# Designing a nanobody against a ribonuclease P protein

The target, the ribonuclease P protein component from the Parcubacteria group: MKNSLSQDKDILRVLKQRPLFFPYFTVKMANNNEKTYRYTIIISKKAHKLAVQRNKIKRRIRAIINGNQEKIRICDFVISVKKQVYNIEPQQQREEIRKILLKSKILNV

The starting nanobody: QVQLVESGGGLVQVGGSLRLSCVVSGSIFDDDILGWYRQAPGKRREMVADIAESGITEYAGSVKGRFTISRDNAKKTSYLQMNNVKPEDTGVYYCRLYGGRGYWGQGTQVTVSS

Computed backbone of the complex, before any changes:
């Protein structure tokens, strides 16, 4: 997976950061010494028991990040998905994903 | 309000084993980390092991291969299995929950004797 935050120590380092809370997501981020951004998406069975449904929201998040890759700040970040995201339709999910990327300053404009 | 209660400390002989438990009362978020720290007399509190809800772990080099951290998310409990203990492992062991929130337990004494 492109731009994956995959090393356990790096994931734990970002998870130790101060969270930014949003209605459907939580974002944690840290500076890195890389030439690009890296990220991972966390969603547990508590958010949805079905893996296919968890993978759908992951794909939507990845698509929006990939579609804006030239505008993403160089940093490490973790997006944690809350169960409430399943109370809204896919179009609204995409709008909320764009909103949190902007408000967290992961997405530069 | 979040409270952490450690248990399982005590006296253990060099080369022996001991299992510590930490029960969390209150809410744990999916991105919270449970950890164990320790402090010997006159020393700084140092990280021993961390574990995320997903099962991702990290260990201090001094305990790698000897200690194992685990967690039971349903019971809101973390465990530290201490094997092949050494005199250097003596200290007060603290449970920690963090991820932007910082909570500590009161500590449990581990004493390694020859």
């Amino acid at each position: 997976m492109k731009n994956s935050l995959s090393q356990d120590k790096d994931i734990l380092r970002v998870l130790k950061q101060r969270p930014l809370f949003f209605p459907y997501f939580t974002v944690k981020m840290a500076n890195n010494n890389e030439k690009t951004y890296r990220y991972t998406i966390i969603i547990s069975k508590k958010a949805h028991k079905l893996a296919v449904q968890r993978n759908k929201i992951k794909r939507r998040i990845r698509a929006i990040i990939n579609g804006n890759q030239e505008k993403i700040r160089i940093c490490d970040f973790v997006i944690s998905v809350k169960k409430q995201v399943y109370n809204i339709e896919p179009q609204q999910q995409r709008e909320e994903i764009r909103k949190i990327l902007l408000k967290s300053k992961i997405l530069n404009v | 309000q979040v409270q952490l209660v450690e248990s399982g400390g005590g006296l253990v002989q060099v080369g022996g084993s001991l299992r510590l438990s930490c029960v969390v009362s209150g809410s744990i978020f999916d991105d919270d980390i449970l950890g164990w720290y320790r402090q010997a007399p006159g020393k700084r509190r140092e990280m021993v092991a961390d574990i995320a809800e997903s099962g991702i772990t990290e260990y201090a080099g001094s305990v790698k291969g000897r200690f194992t951290i685990s967690r039971d998310n349903a019971k809101k409990t973390s465990y530290l299995q201490m094997n092949n203990v050494k005199p250097e492992d003596t200290g007060v062991y603290y449970c920690r929950l963090y991820g932007g929130r910082g909570y500590w337990g009161q500590g449990t004494q581990v004493t390694v004797s020859s």

The site centers on a target helix carrying D8, I11, L12, L15 and K16, with F21, K28, S44 and K46 also in reach. All structures and binding changes here are computed, not measured.

Mutations are always in the nanobody, numbered sequentially rather than by an antibody scheme. Each design is made from, and compared with, the best so far, called the reference.

## 1. I33V

In CDR1, I33 rests against target L12 and L15. What does removing one carbon do?

Result: Predicted affinity is much higher, and this becomes the reference. V33 keeps both leucines and also meets target K16, while binder D30 loses its hydrogen bond to target S44. The smaller side chain may fit the helix more closely.

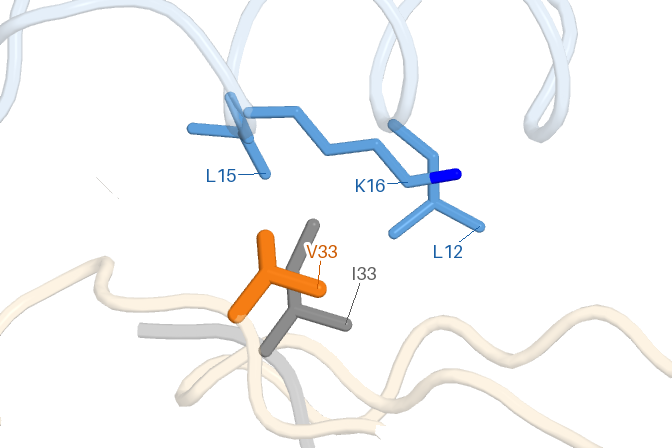
I33V beside target L12, L15 and K16, with the old side chain gray, the new one orange and target residues blue. Each close-up shows one of several predicted models, with close polar atoms joined by dashes; the discussion ignores those that don't recur across predictions.

## 2. G99I

G99 in CDR3 shares a backbone hydrogen bond with target K16. How does isoleucine fare here?

Result: The predicted effect is negative. I99 makes no lasting contact, and binder E58 loses its salt bridge to K16. A branched residue may restrict a backbone shape that glycine adopts easily.

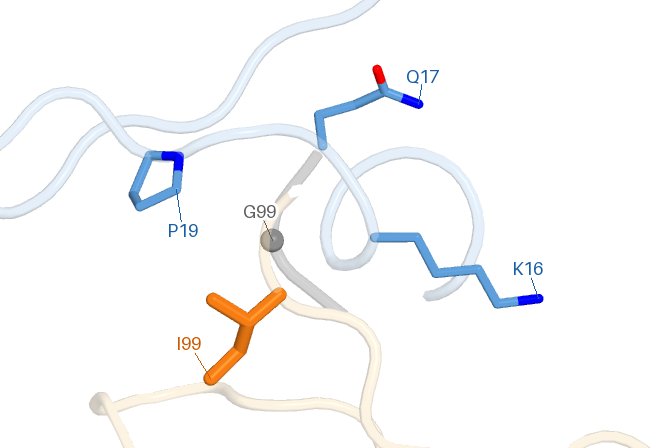
G99I with target K16, Q17 and P19.

## 3. D50Q

D50 in CDR2 lies against target K16 and forms a salt bridge with it. What happens with a neutral amide?

Result: Predicted affinity is much lower. Q50 only grazes K16, and binder E58's bridge goes too. The lysine probably needs a negative partner here.

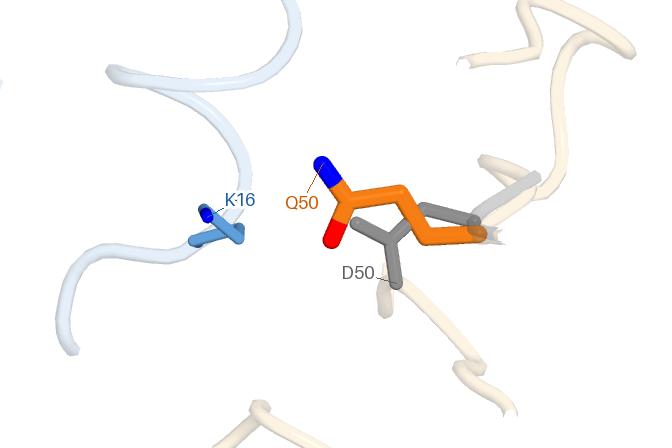
D50Q with target K16.

## 4. D50G+A52P

D50 pairs with target K16, while A52, also in CDR2, brushes target L12 and L15. What do glycine and proline do together?

Result: The predicted effect is strongly negative. The model cannot place this binder reliably. Lost charge and altered loop shape could both contribute.

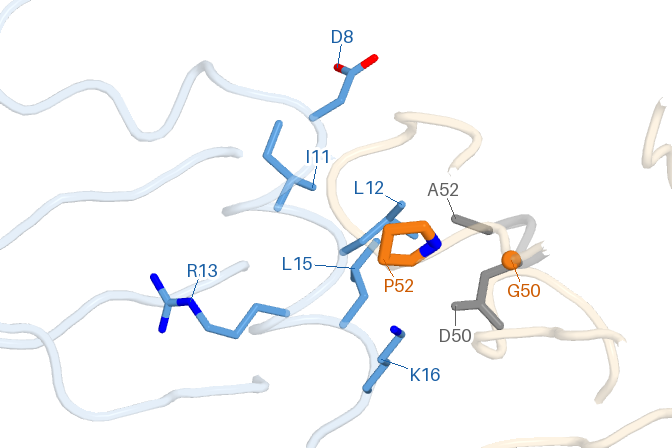
D50G+A52P overlaid on the reference pose, near target L12, L15 and K16.

## 5. D30R+G99R

D30 in CDR1 bridges to target K46, and G99 bonds to the backbone of target K16. How are two arginines received?

Result: Predicted affinity is about the same, and the reference stays. R30 hydrogen-bonds to target S44, R99 leans on target P19, and binder E58 loses its K16 bridge. New contacts may offset lost ones.

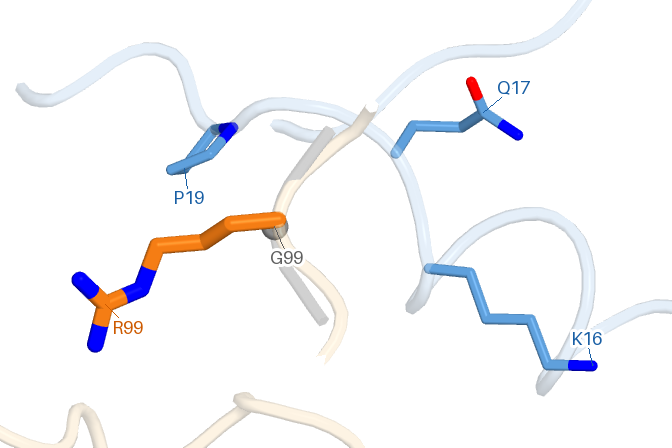
G99R with target K16, Q17 and P19.

## 6. Y98F

Y98 in CDR3 lies against target K16. Does its hydroxyl matter?

Result: The predicted effect is neutral, so tyrosine stays. F98 keeps the contact, suggesting that the ring is what meets the lysine.

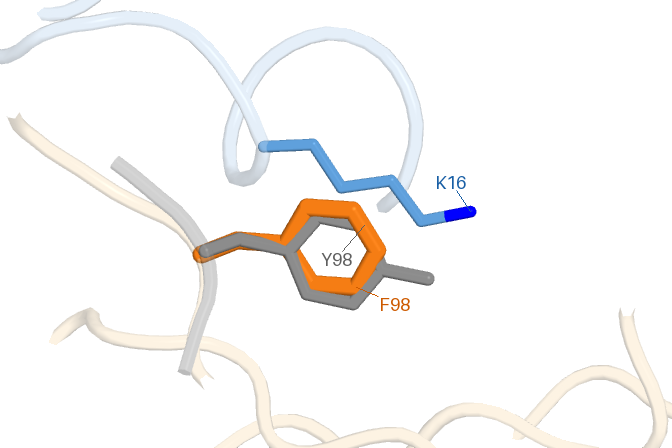
Y98F with target K16.

## 7. V33I+D50N

V33 touches target L12, L15 and K16, and D50 pairs with K16. What follows from restoring isoleucine and swapping the acid for its amide?

Result: Predicted affinity is lower. I33 keeps all three contacts, N50 hardly reaches K16, and binder E58 gains target L12. Either mutation could be responsible. Since isoleucine can also touch K16, that contact alone does not explain valine's earlier advantage.

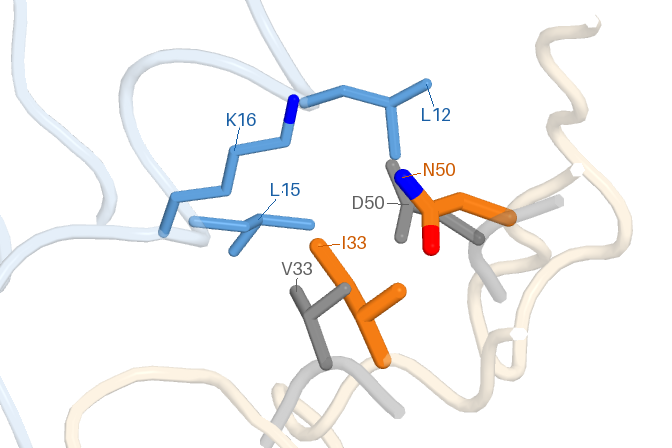
V33I+D50N with target L12, L15 and K16.

## 8. A52L+G100T

A52 skims target L12 and L15, and G100 in CDR3 has a backbone hydrogen bond with target K16. What if both grow?

Result: The predicted effect is negative. L52 meets target L15, T100 meets target F21, and binder D30 regains target S44, but binder V33 loses K16. Added bulk at either position may shift the binder along the helix.

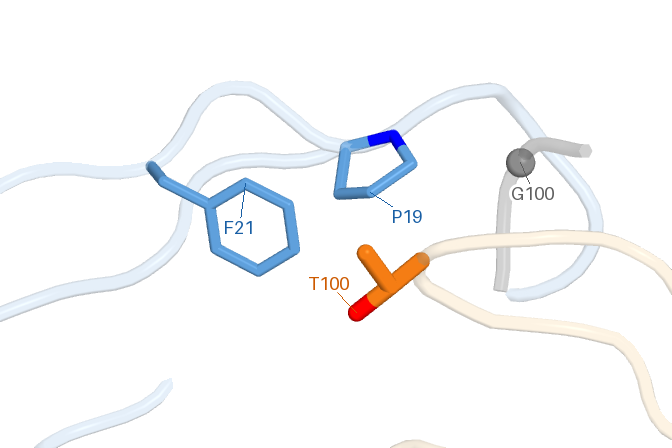
G100T with target P19 and F21, the old binder overlaid on the new pose.

## 9. D50G+S54T

D50 bridges to target K16, while S54 in CDR2 has no persistent contact. How does trimming one and enlarging the other play out?

Result: Predicted affinity is lower. G50 leaves the interface, T54 reaches target I42, and binder E58 touches target L12. The missing salt bridge is the likely cost, though this pair does not isolate it.

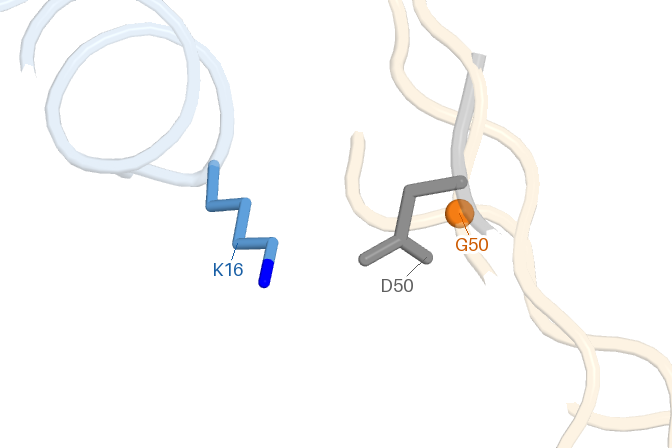
D50G with target K16.

## 10. D31E

D31 in CDR1 holds target K28 through a salt bridge and a backbone hydrogen bond, and also touches and hydrogen-bonds to target S80. What does a longer acid change?

Result: Predicted affinity is essentially unchanged, and the reference stays. E31 keeps only the backbone bond, and binder E58 loses its K16 bridge. The lost contacts appear dispensable here.

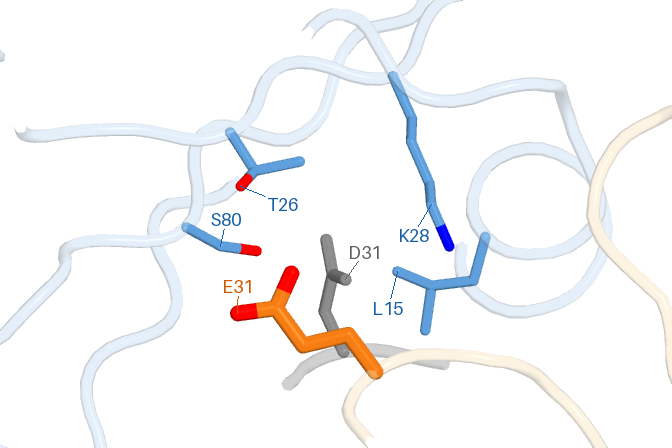
D31E with target L15, T26, K28 and S80.

## 11. D50K

D50 faces the positive charge of target K16. What does reversing its charge do?

Result: The predicted effect is strongly negative. No dependable binding arrangement emerges, plausibly because the two lysines repel each other.

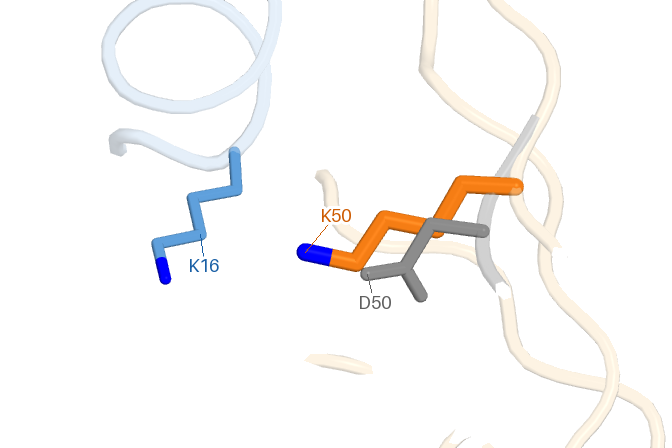
D50K with target K16.

## 12. I56S

I56 in CDR2 nestles against target D8, I11 and L12. How does a small polar residue compare?

Result: Predicted affinity is far lower, and the binder's placement becomes uncertain. Serine probably cannot cover this largely hydrophobic patch.

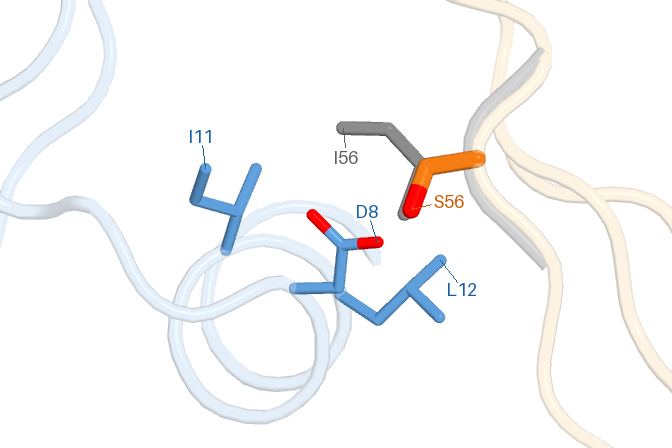
I56S overlaid on the reference pose, with target D8, I11 and L12.

## 13. D50Q+Y98V

D50 and Y98 both contact target K16. What happens when glutamine and valine take their places?

Result: The predicted effect is strongly negative, with no trustworthy pose. D50Q was already very costly alone, so valine's share is unknown.

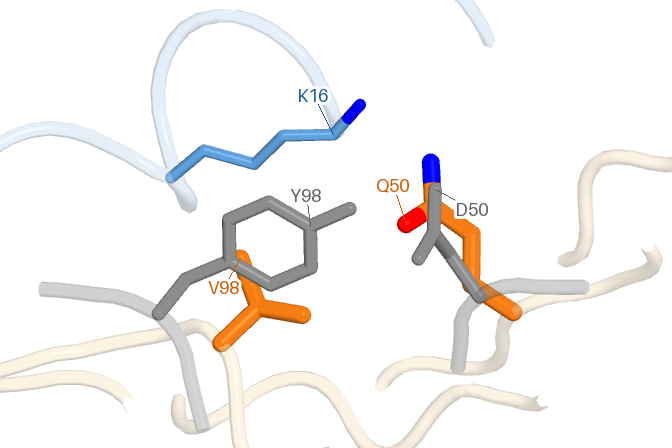
D50Q+Y98V with target K16.

## 14. A52I

A52 only skirts target L12 and L15. What does a larger hydrophobic residue do on its own?

Result: Predicted affinity is lower, although I52 contacts L15 and binder D30 regains its bond to target S44. Together with design 8, this suggests that bulk here disturbs the fit.

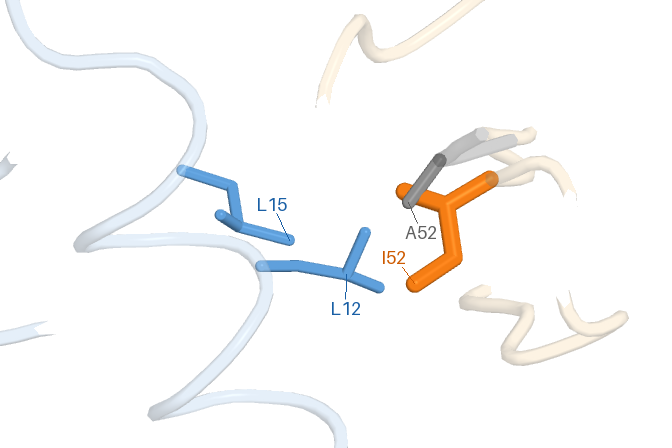
A52I with target L12 and L15.

## 15. D31L+G100A

D31 engages target K28 and S80, and G100 bonds to the backbone of target K16. How do two nonpolar replacements fare?

Result: The predicted effect is positive, and this becomes the reference. L31 has no stable contact, A100 rests on target R18, and binder D30 now touches target P19 and bridges to K28. The loops seem to resettle, with D30 taking over the lysine, but neither mutation can be credited alone.

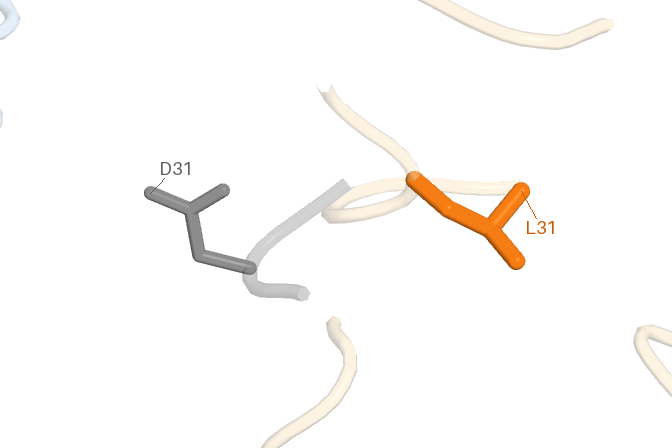
D31L, the old binder overlaid on the new pose, with no target residue close enough to draw.

## 16. G99L

G99 now lightly brushes target K16, Q17, R18 and P19. What does leucine do beside this loop?

Result: Predicted affinity is much lower. L99 meets P19, but binder D30 loses that contact and binder F29 loses target F21. Leucine may displace CDR1, although arginine was tolerated here alongside D30R in the earlier reference.

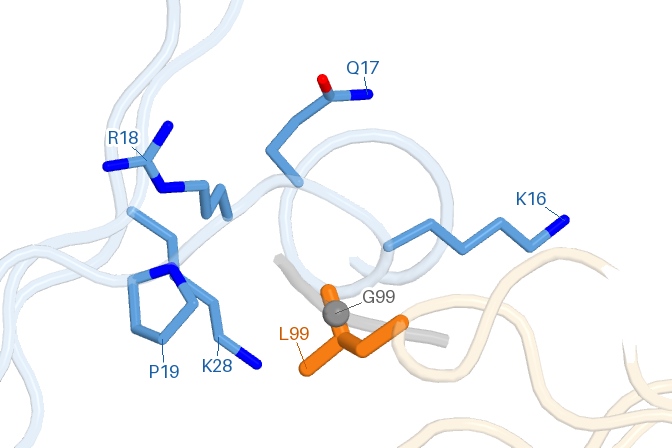
G99L with target K16, Q17, R18, P19 and K28.

## 17. D30T

D30 touches target P19 and bridges to target K28. What does threonine make of this position?

Result: The predicted effect is negative. T30 holds neither contact, while binder A100 picks up P19. The acid probably matters more now that it pairs with K28 and D31 is gone.

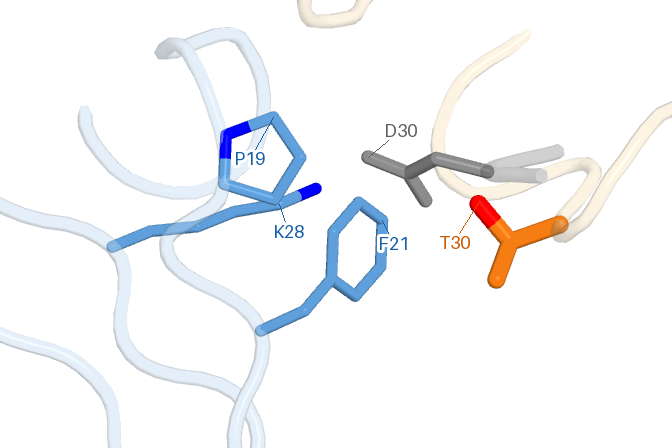
D30T with target P19, F21 and K28.

## The final design

The best design is number 15, carrying D31L+I33V+G100A: QVQLVESGGGLVQVGGSLRLSCVVSGSIFDLDVLGWYRQAPGKRREMVADIAESGITEYAGSVKGRFTISRDNAKKTSYLQMNNVKPEDTGVYYCRLYGARGYWGQGTQVTVSS

Its predicted affinity is far higher than the starting nanobody's, and the modelled interface is moderately confident.

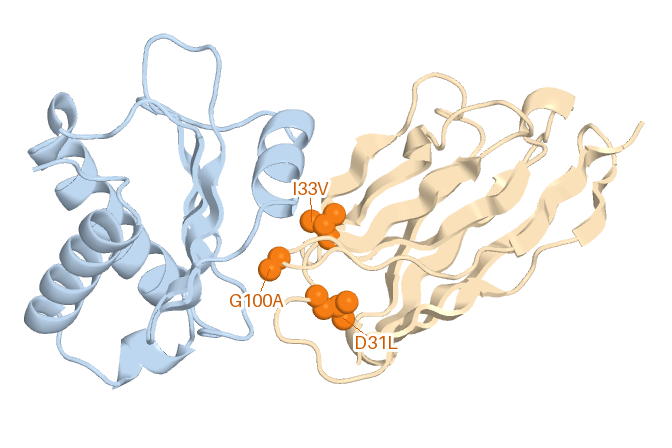
The final complex, target pale blue and binder pale orange, with side chains that differ from the start as orange spheres.

## What does this target want from a binder?

The predictions favor a negative charge at binder position 50, facing target K16. Every design that replaces D50 has lower predicted affinity. Binder E58 also bridges to K16, but that link can be lost with little change. An aromatic ring at 98, tyrosine or phenylalanine, sits against the same lysine.

On the helix's hydrophobic face, the predictions favor closely sized nonpolar side chains: valine at binder position 33 against target L12 and L15, isoleucine at 56 against target I11 and L12, and alanine rather than something bulkier at 52.

Beyond the helix, binder F29 covers target F21, binder D30 and D32 pair with target K28, and binder A100 meets target R18. Leucine at 31 and alanine at 100 are supported only as a pair.

The changes to avoid, by these predictions, are a neutral or positive residue at 50, serine at 56, leucine or isoleucine at 99, and threonine at 30 once that position holds K28. An added contact does not by itself raise predicted affinity.